The target is a VOC family protein from Alteromonas.

Target sequence: MENAMWLDMTVEDADKVSQFYADVMGWRRQTVEMGDYVDFVMLKPDGSPAGGICHRRGPNTSLPAGWIPYFTVNELAPSLDAVVTRGGEQVGEIRAFGDAEYCLIKDPAGNHCALYASSKPVA

Starting binder sequence: MKMKGEPKQLPLSGGRSAVAMFFEDDDNPELHIYYHKPGPYMIHVEDDEIFEADGAVFRAKFEKDKVKIYKIDGDKEKEVLEIKLN

Backbone model:
């Protein structure tokens, strides 16, 4: 079982919250231009990504606050079927991520995460 | 994974940008292009690879002391970004 391949946070004031984590964790804030606002990718002191911190704005308006881990699965469709069968819920549609795909879900306790899978199963 | 140089903004449409970041561990180079398409979106780009970001097409070139990104517009290529590695 693999660890989370990405972490992302959606909050009302990403400028303020990204600064909090920069101060607490020693992360750097790298801005990501979104047109009339900016979101952030957070970098560890060695420059490697720590995660994203984004505004609840535009397409993310309805997402809950909090850190959302992106867990890798082998195939997205069977895993989403299992989510529903095991008392969870698919949240929204499947989205692209490079050659891969991901989809938000809720577990049976109502916690959000995302499932991520490569769409290219053959080399 | 250790970042080389500093992240750079790669202009996209609508005033948006992707963040270009270059990493290298044990002589294994990785160029990452990250942006929000709504939601997080990241691709890994190899030397001399053509890639698409937000409908625009680019080519990456890894040199000894820098990484260059060219925007492809029809039959023309123009350097639009440079990450110095030293």
């Amino acid at each position: 079982m693999e660890n989370a391949m990405w972490l992302d946070m959606t909050v009302e004031d990403a400028d303020k919250v990204s600064q909090f984590y920069a101060d607490v964790m020693g992360w750097r804030r790298q801005t990501v231009e979104m047109g009339d606002y900016v979101d952030f990718v957070m970098l560890k002191p060695d420059g490697s990504p720590a995660g994203g911190i984004c505004h609840r704005r535009g397409p993310n308006t309805s997402l809950p606050a909090g850190w959302i881990p992106y867990f890798t699965v082998n195939e997205l469709a069977p895993s989403l079927d299992a989510v529903v069968t095991r008392g969870g819920e698919q949240v929204g549609e499947i989205r692209a991520f490079g050659d891969a795909e991901y989809c938000l879900i809720k577990d049976p306790a109502g916690n959000h995460c995302a499932l991520y899978a490569s769409s290219k199963p053959v080399a | 994974m250790k970042m080389k140089g500093e992240p750079k903004q790669l202009p996209l449409s609508g005033g948006r940008s992707a963040v270009a970041m270059f990493f290298e561990d044990d002589d294994n180079p990785e160029l990452h292009i990250y942006y929000h398409k709504p939601g997080p979106y990241m691709i890994h780009v190899e030397d001399d690879e053509i890639f698409e970001a937000d409908g625009a097409v680019f080519r990456a070139k890894f040199e000894k002391d820098k990484v260059k990104i060219y925007k492809i517009d029809g039959d023309k290529e123009k350097e639009v970004l440079e990450i110095k590695l030293n």

All structures and effects below were computed, by comparing predicted interfaces, rather than measured.

## Design 1

Binder Val19→Phe replaced a strand residue that packed against target Gln30 and Val32. The change was predicted to be strongly deleterious. No reliable complex emerged, possibly because an aromatic ring was too bulky for this site.

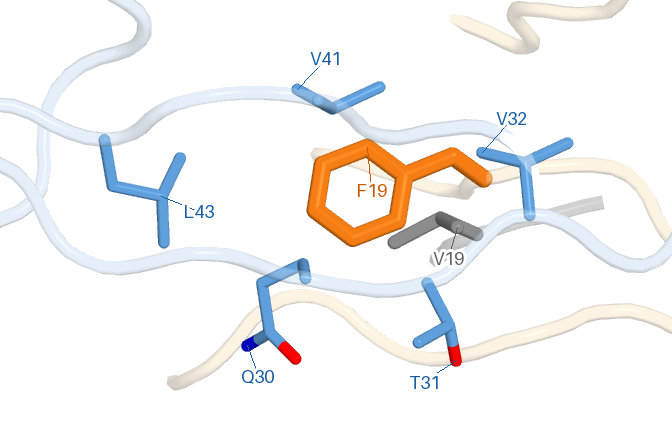
Val19→Phe near target Gln30, Val32 and Val41, with the old side chain gray, the new one orange and target residues blue. Each close-up shows one of several predicted models, with close polar atoms joined by dashes; the text follows the consensus of the predictions, so the two can differ.

## Design 2

The binder received Met42→Pro, Ile43→Leu and His44→Lys. Met42 had packed against target Trp6 and Phe97, Ile43 had grazed Gly98, and His44 had lacked a stable partner. The combination was expected to enhance affinity and became the parent sequence.

Leu43 packed on target Phe97, which Pro42 only brushed, and Lys44 lightly touched target Lys120. Binder Met21 gained target Gln30, Val41 and Leu43, although the binder's Glu6 lost its salt bridge to target Arg28. Added nonpolar packing may explain the gain, but no single change could be credited.

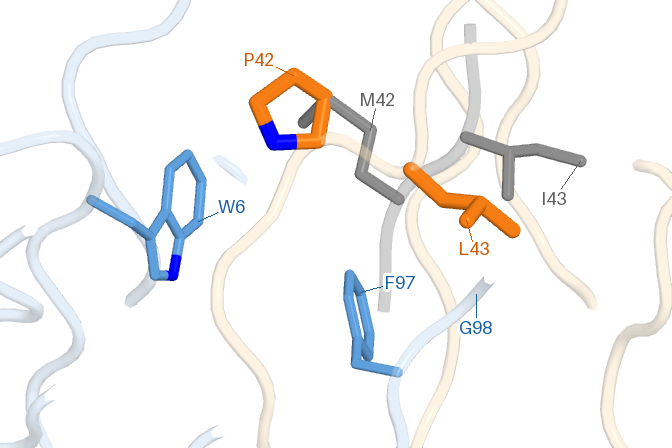
Met42→Pro and Ile43→Leu beside target Trp6, Phe97 and Gly98.

## Design 3

Pro7→Thr altered a binder loop residue resting on target Gln30. This was expected to hurt, and the parent was kept. Thr7 added a hydrogen bond to Gln30, but binder Met21 lost target Gln30 and Val41. Proline's rigidity may have supported that neighboring packing.

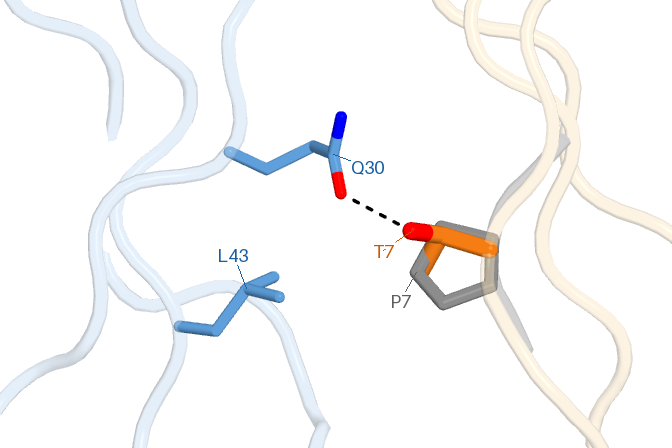
Pro7→Thr with target Gln30 and Leu43.

## Design 4

Gly39→Val, Leu43→Met and Glu49→Gln were combined. In the parent, they respectively made a backbone hydrogen bond to target Tyr70, packed on Phe97 and formed a salt bridge with Lys120. Predicted affinity fell.

Val39 packed on target Phe97 and Tyr102, and Met43 retained Phe97, but the hydrogen bond and salt bridge disappeared. The new packing apparently did not repay these polar losses.

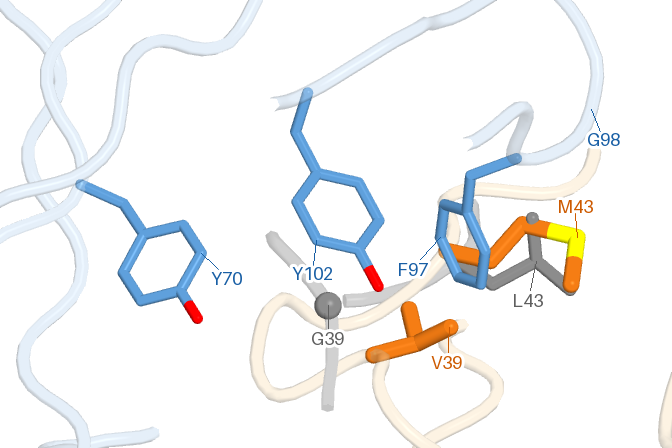
Gly39→Val and Leu43→Met near target Tyr70, Phe97 and Tyr102.

## Design 5

This design carried Gln9→Met, Lys37→Leu and Glu49→Tyr. Gln9 had hydrogen-bonded to target Thr31, Lys37 had skimmed Pro59 and Ala96, and Glu49 had paired with Lys120. The set was predicted to be deleterious.

Met9 and Leu37 made only glancing contacts, Tyr49 made no lasting one, and binder Gly39 lost its bond to target Tyr70. Polar interactions had been given up for little packing, a likely cause.

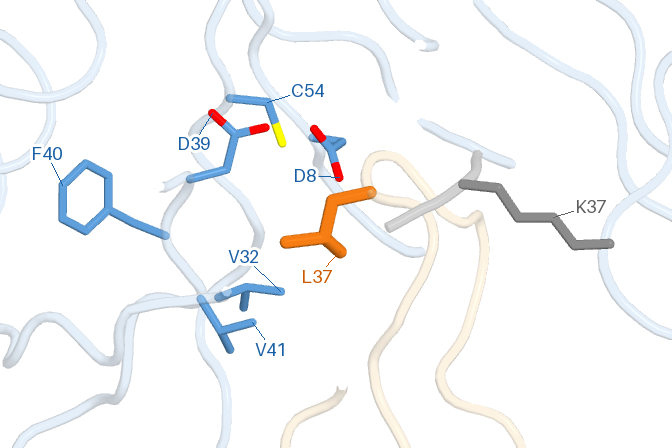
Lys37→Leu with target Val32, Asp39, Val41 and Cys54, the old binder laid onto the new pose.

## Design 6

Arg16→Asn and His36→Leu replaced two binder residues lying against target Met34, while Glu49→Asp shortened the partner of target Lys120. Together they were expected to reduce affinity sharply. The binder had no dependable placement, leaving the cause unresolved.

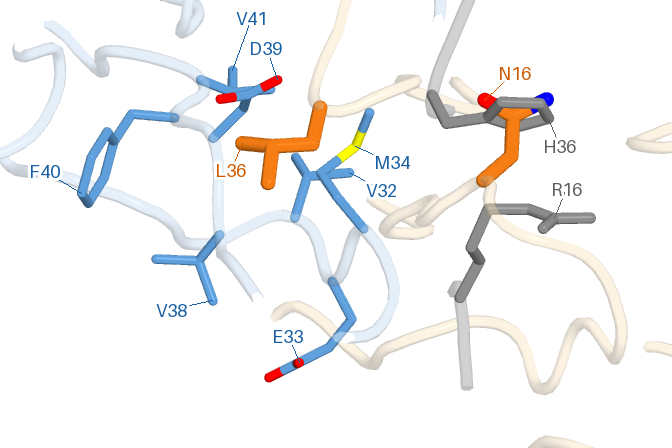
His36→Leu and Arg16→Asn near target Glu33 and Met34, the variant laid onto the parent's pose.

## Design 7

The changes were Pro7→Leu, Gly39→Ala and Glu46→Tyr. Pro7 had contacted target Gln30, the Gly39 backbone had bonded to Tyr70, and Glu46 had no steady partner. The design was predicted to bind less well than the parent sequence.

Leu7 reached target Gln30 and Leu43, Ala39 traded its hydrogen bond for packing on Phe97, and Tyr46 remained unengaged. As with Thr7, binder Met21 lost target Gln30 and Val41, again suggesting a supporting role for proline.

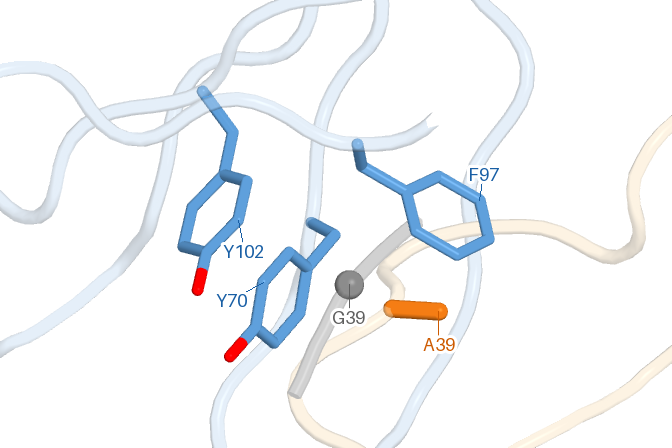
Gly39→Ala among target Tyr70, Phe97 and Tyr102.

## Design 8

Arg16→Asn, Val19→Leu and Glu46→Asp were introduced together. Arg16 had packed on target Met34 and Val19 on Gln30 and Val32, while Glu46 made no stable contact. These changes were expected to hurt.

Asn16 only grazed the target, and Asp46 found no partner. Leu19 extended to target Val41, while binder Met21 lost that residue and Gln30. Like phenylalanine, leucine may have crowded the site, although its effect was not isolated.

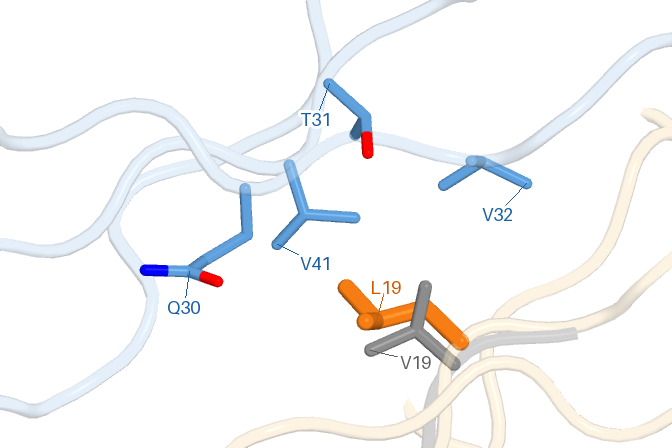
Val19→Leu against target Gln30, Val32 and Val41.

## Design 9

The binder received Tyr34→Lys, Pro40→Arg and Pro42→Phe. Tyr34 had packed on target Trp6, Val41 and Pro49; Pro40 on Met5, Tyr70, Phe97, Tyr102 and Tyr116; and Pro42 only lightly on Phe97. A large loss of affinity was predicted. No credible pose was obtained, perhaps because two positive charges had been placed against largely nonpolar surfaces.

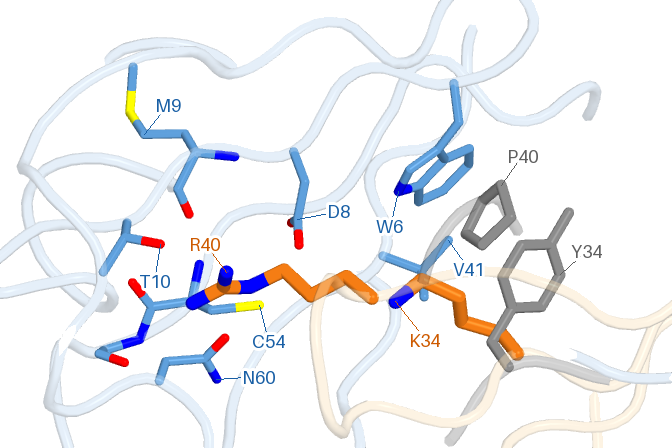
Pro40→Arg and Tyr34→Lys near target Trp6, Asp8, Val41 and Cys54, the variant laid onto the parent's pose.

## Design 10

Arg16→Tyr, Tyr41→Gln and Lys44→Thr replaced binder residues that respectively touched target Met34, packed on Trp6 and Phe97, and brushed Lys120. The prediction was strongly deleterious, with no well-defined complex. Removing the Tyr41 ring from its aromatic neighbors was one plausible contributor.

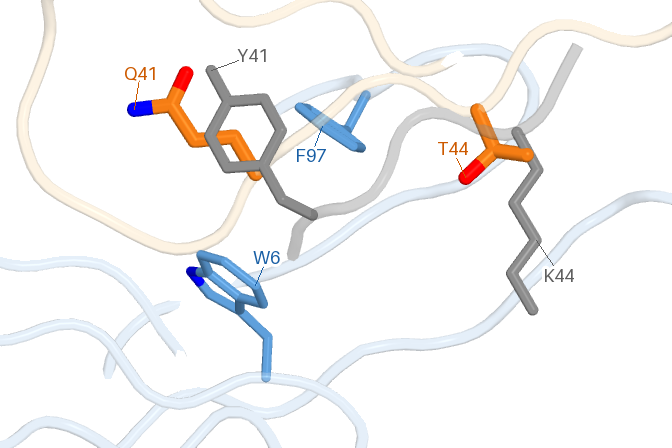
Tyr41→Gln and Lys44→Thr with target Trp6 and Phe97, the variant laid onto the parent's pose.

## Design 11

Pro40→Leu changed the binder loop residue that packed on target Met5, Tyr70, Phe97, Tyr102 and Tyr116. It was predicted to be strongly beneficial and joined the Design 2 changes in the new parent sequence.

Leu40 occupied a different patch, formed by target Val32, Asp39 and Cys54. Binder Pro38 took over target Phe97 and Tyr102, and the Gly39 backbone gained a hydrogen bond to target Trp6. Removing proline's constraint probably let the loop resettle, with leucine supplying a nonpolar anchor that arginine would not offer.

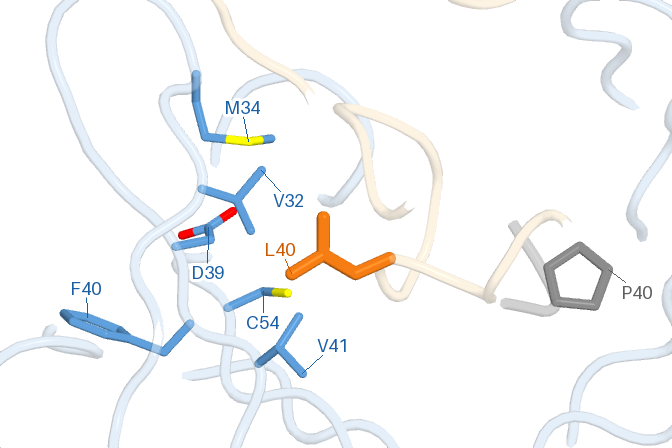
Pro40→Leu beside target Val32, Asp39 and Cys54, the old binder laid onto the new pose.

## Design 12

Gln9→Asn, Lys37→Asn and Gly39→Ala were made in this parent. Gln9 had bonded to the backbone of target Thr31, Lys37 had packed on Phe97, and the Gly39 backbone had bonded to Trp6, Asn60 and Tyr70. The trio was expected to reduce affinity greatly.

The shorter Asn9 lost its hydrogen bond, while Asn37 kept target Phe97. Ala39 packed on target Asp8 and Tyr70 without glycine's backbone bonds. Weaker anchoring of both strand and loop probably contributed.

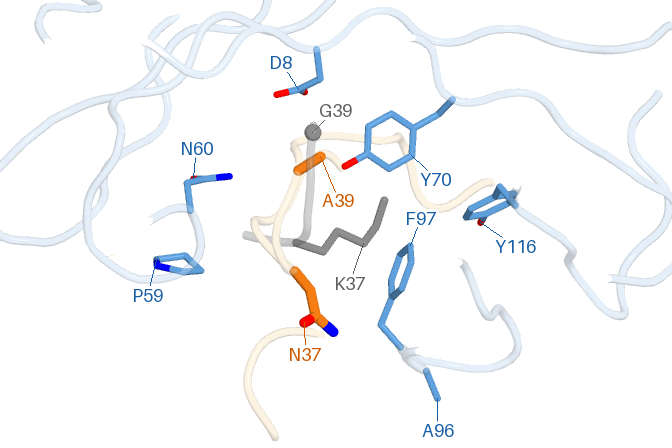
Gly39→Ala and Lys37→Asn near target Asp8, Asn60, Tyr70 and Phe97.

## Design 13

This design combined Tyr35→Gln, Gly39→Ala and Tyr41→Pro. Tyr35 had grazed target Val32 and Phe97, and Gly39 had bonded to Trp6, Asn60 and Tyr70. Tyr41 had packed on target Trp6, Tyr70 and Tyr116 and hydrogen-bonded to Thr72. The changes were expected to hurt substantially.

Gln35 packed on target Phe97, Ala39 lost the Trp6 bond, and Pro41 kept the aromatic contacts but not the Thr72 bond. Binder Leu40 also left target Val32 and Asp39, suggesting a distorted loop.

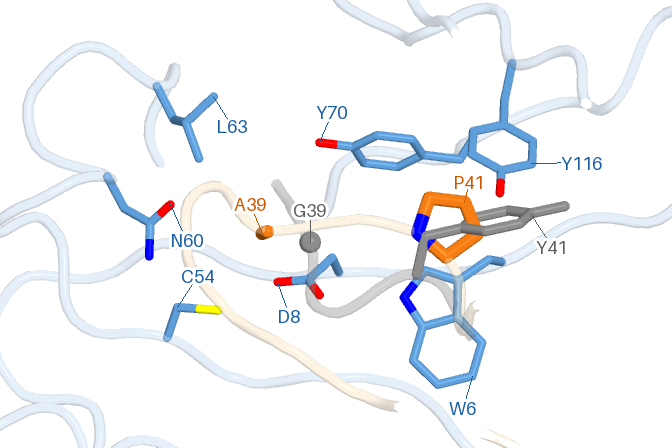
Gly39→Ala and Tyr41→Pro with target Trp6, Asn60, Tyr70 and Tyr116.

## Design 14

Lys37→Asn was tested alone, at a binder position that packed on target Phe97. It was predicted to be deleterious.

Asn37 kept that contact and added hydrogen bonds to target Ala96 and Tyr102. However, binder Pro38 lost target Phe97 and Tyr102, and Gly39 lost its bond to target Trp6. The new bonds may have drawn the loop out of a better arrangement.

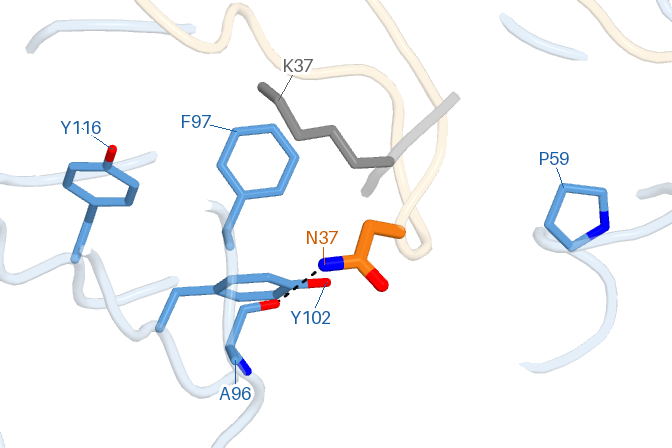
Lys37→Asn near target Ala96, Phe97 and Tyr102.

## Design 15

Gly39→Ala alone added a methyl group where the binder backbone bonded to target Trp6, Asn60 and Tyr70. A reduction in affinity was expected.

Ala39 packed on target Asp8 and Tyr70 but retained only the Trp6 bond, and binder Leu40 lost target Asp39. Glycine probably allowed a closer backbone approach, consistent with the hydrogen bonds lost in every alanine or valine variant.

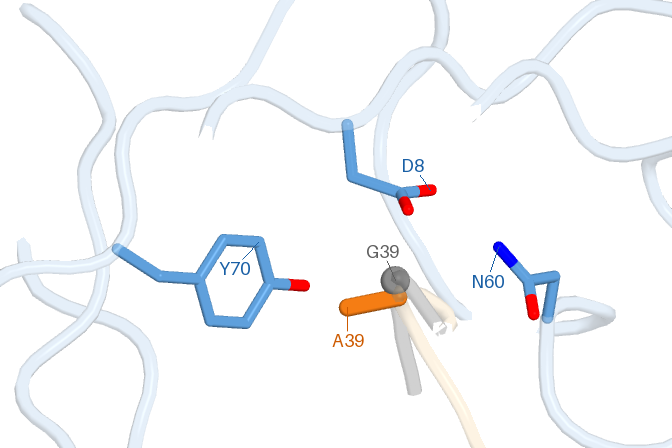
Gly39→Ala beside target Asp8, Asn60 and Tyr70.

## Design 16

The changes were Glu30→Ile, Tyr34→Lys and Lys37→Gly. Glu30 had no steady partner, Tyr34 had packed on target Trp6 and Val41, and Lys37 on Phe97. The combination was predicted to be highly deleterious.

Ile30 stayed unengaged, Lys34 kept tyrosine's partners, and Gly37 made only faint contacts. Binder Pro38 lost target Pro59, and Leu40 lost target Asp39. A charge on a nonpolar patch and a looser loop may both have contributed.

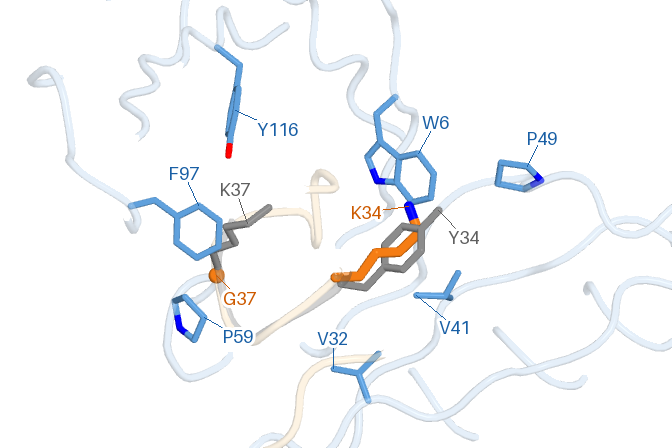
Tyr34→Lys and Lys37→Gly near target Trp6, Val41, Pro59 and Phe97.

## Overall design and target preferences

Design 11 was the best overall. It carried Met42→Pro, Ile43→Leu, His44→Lys and Pro40→Leu, and was predicted to bind far better than the starting binder, with a confidently modelled interface.

Final binder sequence: MKMKGEPKQLPLSGGRSAVAMFFEDDDNPELHIYYHKPGLYPLKVEDDEIFEADGAVFRAKFEKDKVKIYKIDGDKEKEVLEIKLN

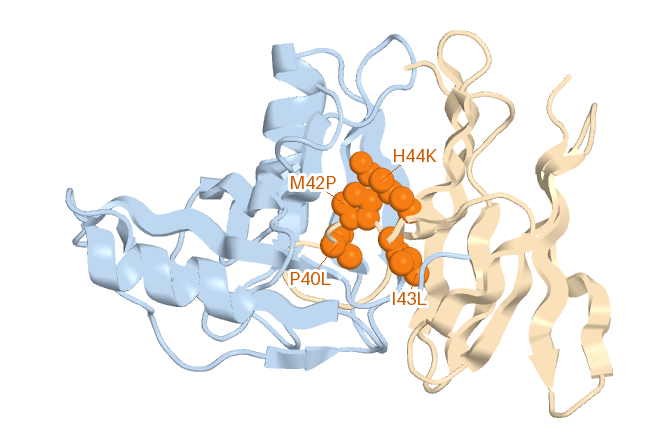
The final complex, with the target pale blue, the binder pale orange and side chains that differ from the start as orange spheres.

The predictions favored a closely fitted binder loop at positions 37–41. Single changes supported leucine at 40 against target Val32, Asp39 and Cys54, glycine at 39 for backbone bonds to Trp6, Asn60 and Tyr70, and lysine over asparagine at 37 beside Phe97. They also supported Pro7 and a compact Val19 near target Gln30.

Evidence from combined changes, which was less direct, favored aromatic Tyr34 and Tyr41 around target Trp6, Gln9 bonding to target Thr31, Arg16 on target Met34, and Glu49 pairing with target Lys120. The predictions argued against bulk at binder position 19, a side chain at 39, and probably positive charge at 34 or 40. They also disfavored new hydrogen bonds that came at the expense of neighboring packing by binder Met21 or Pro38.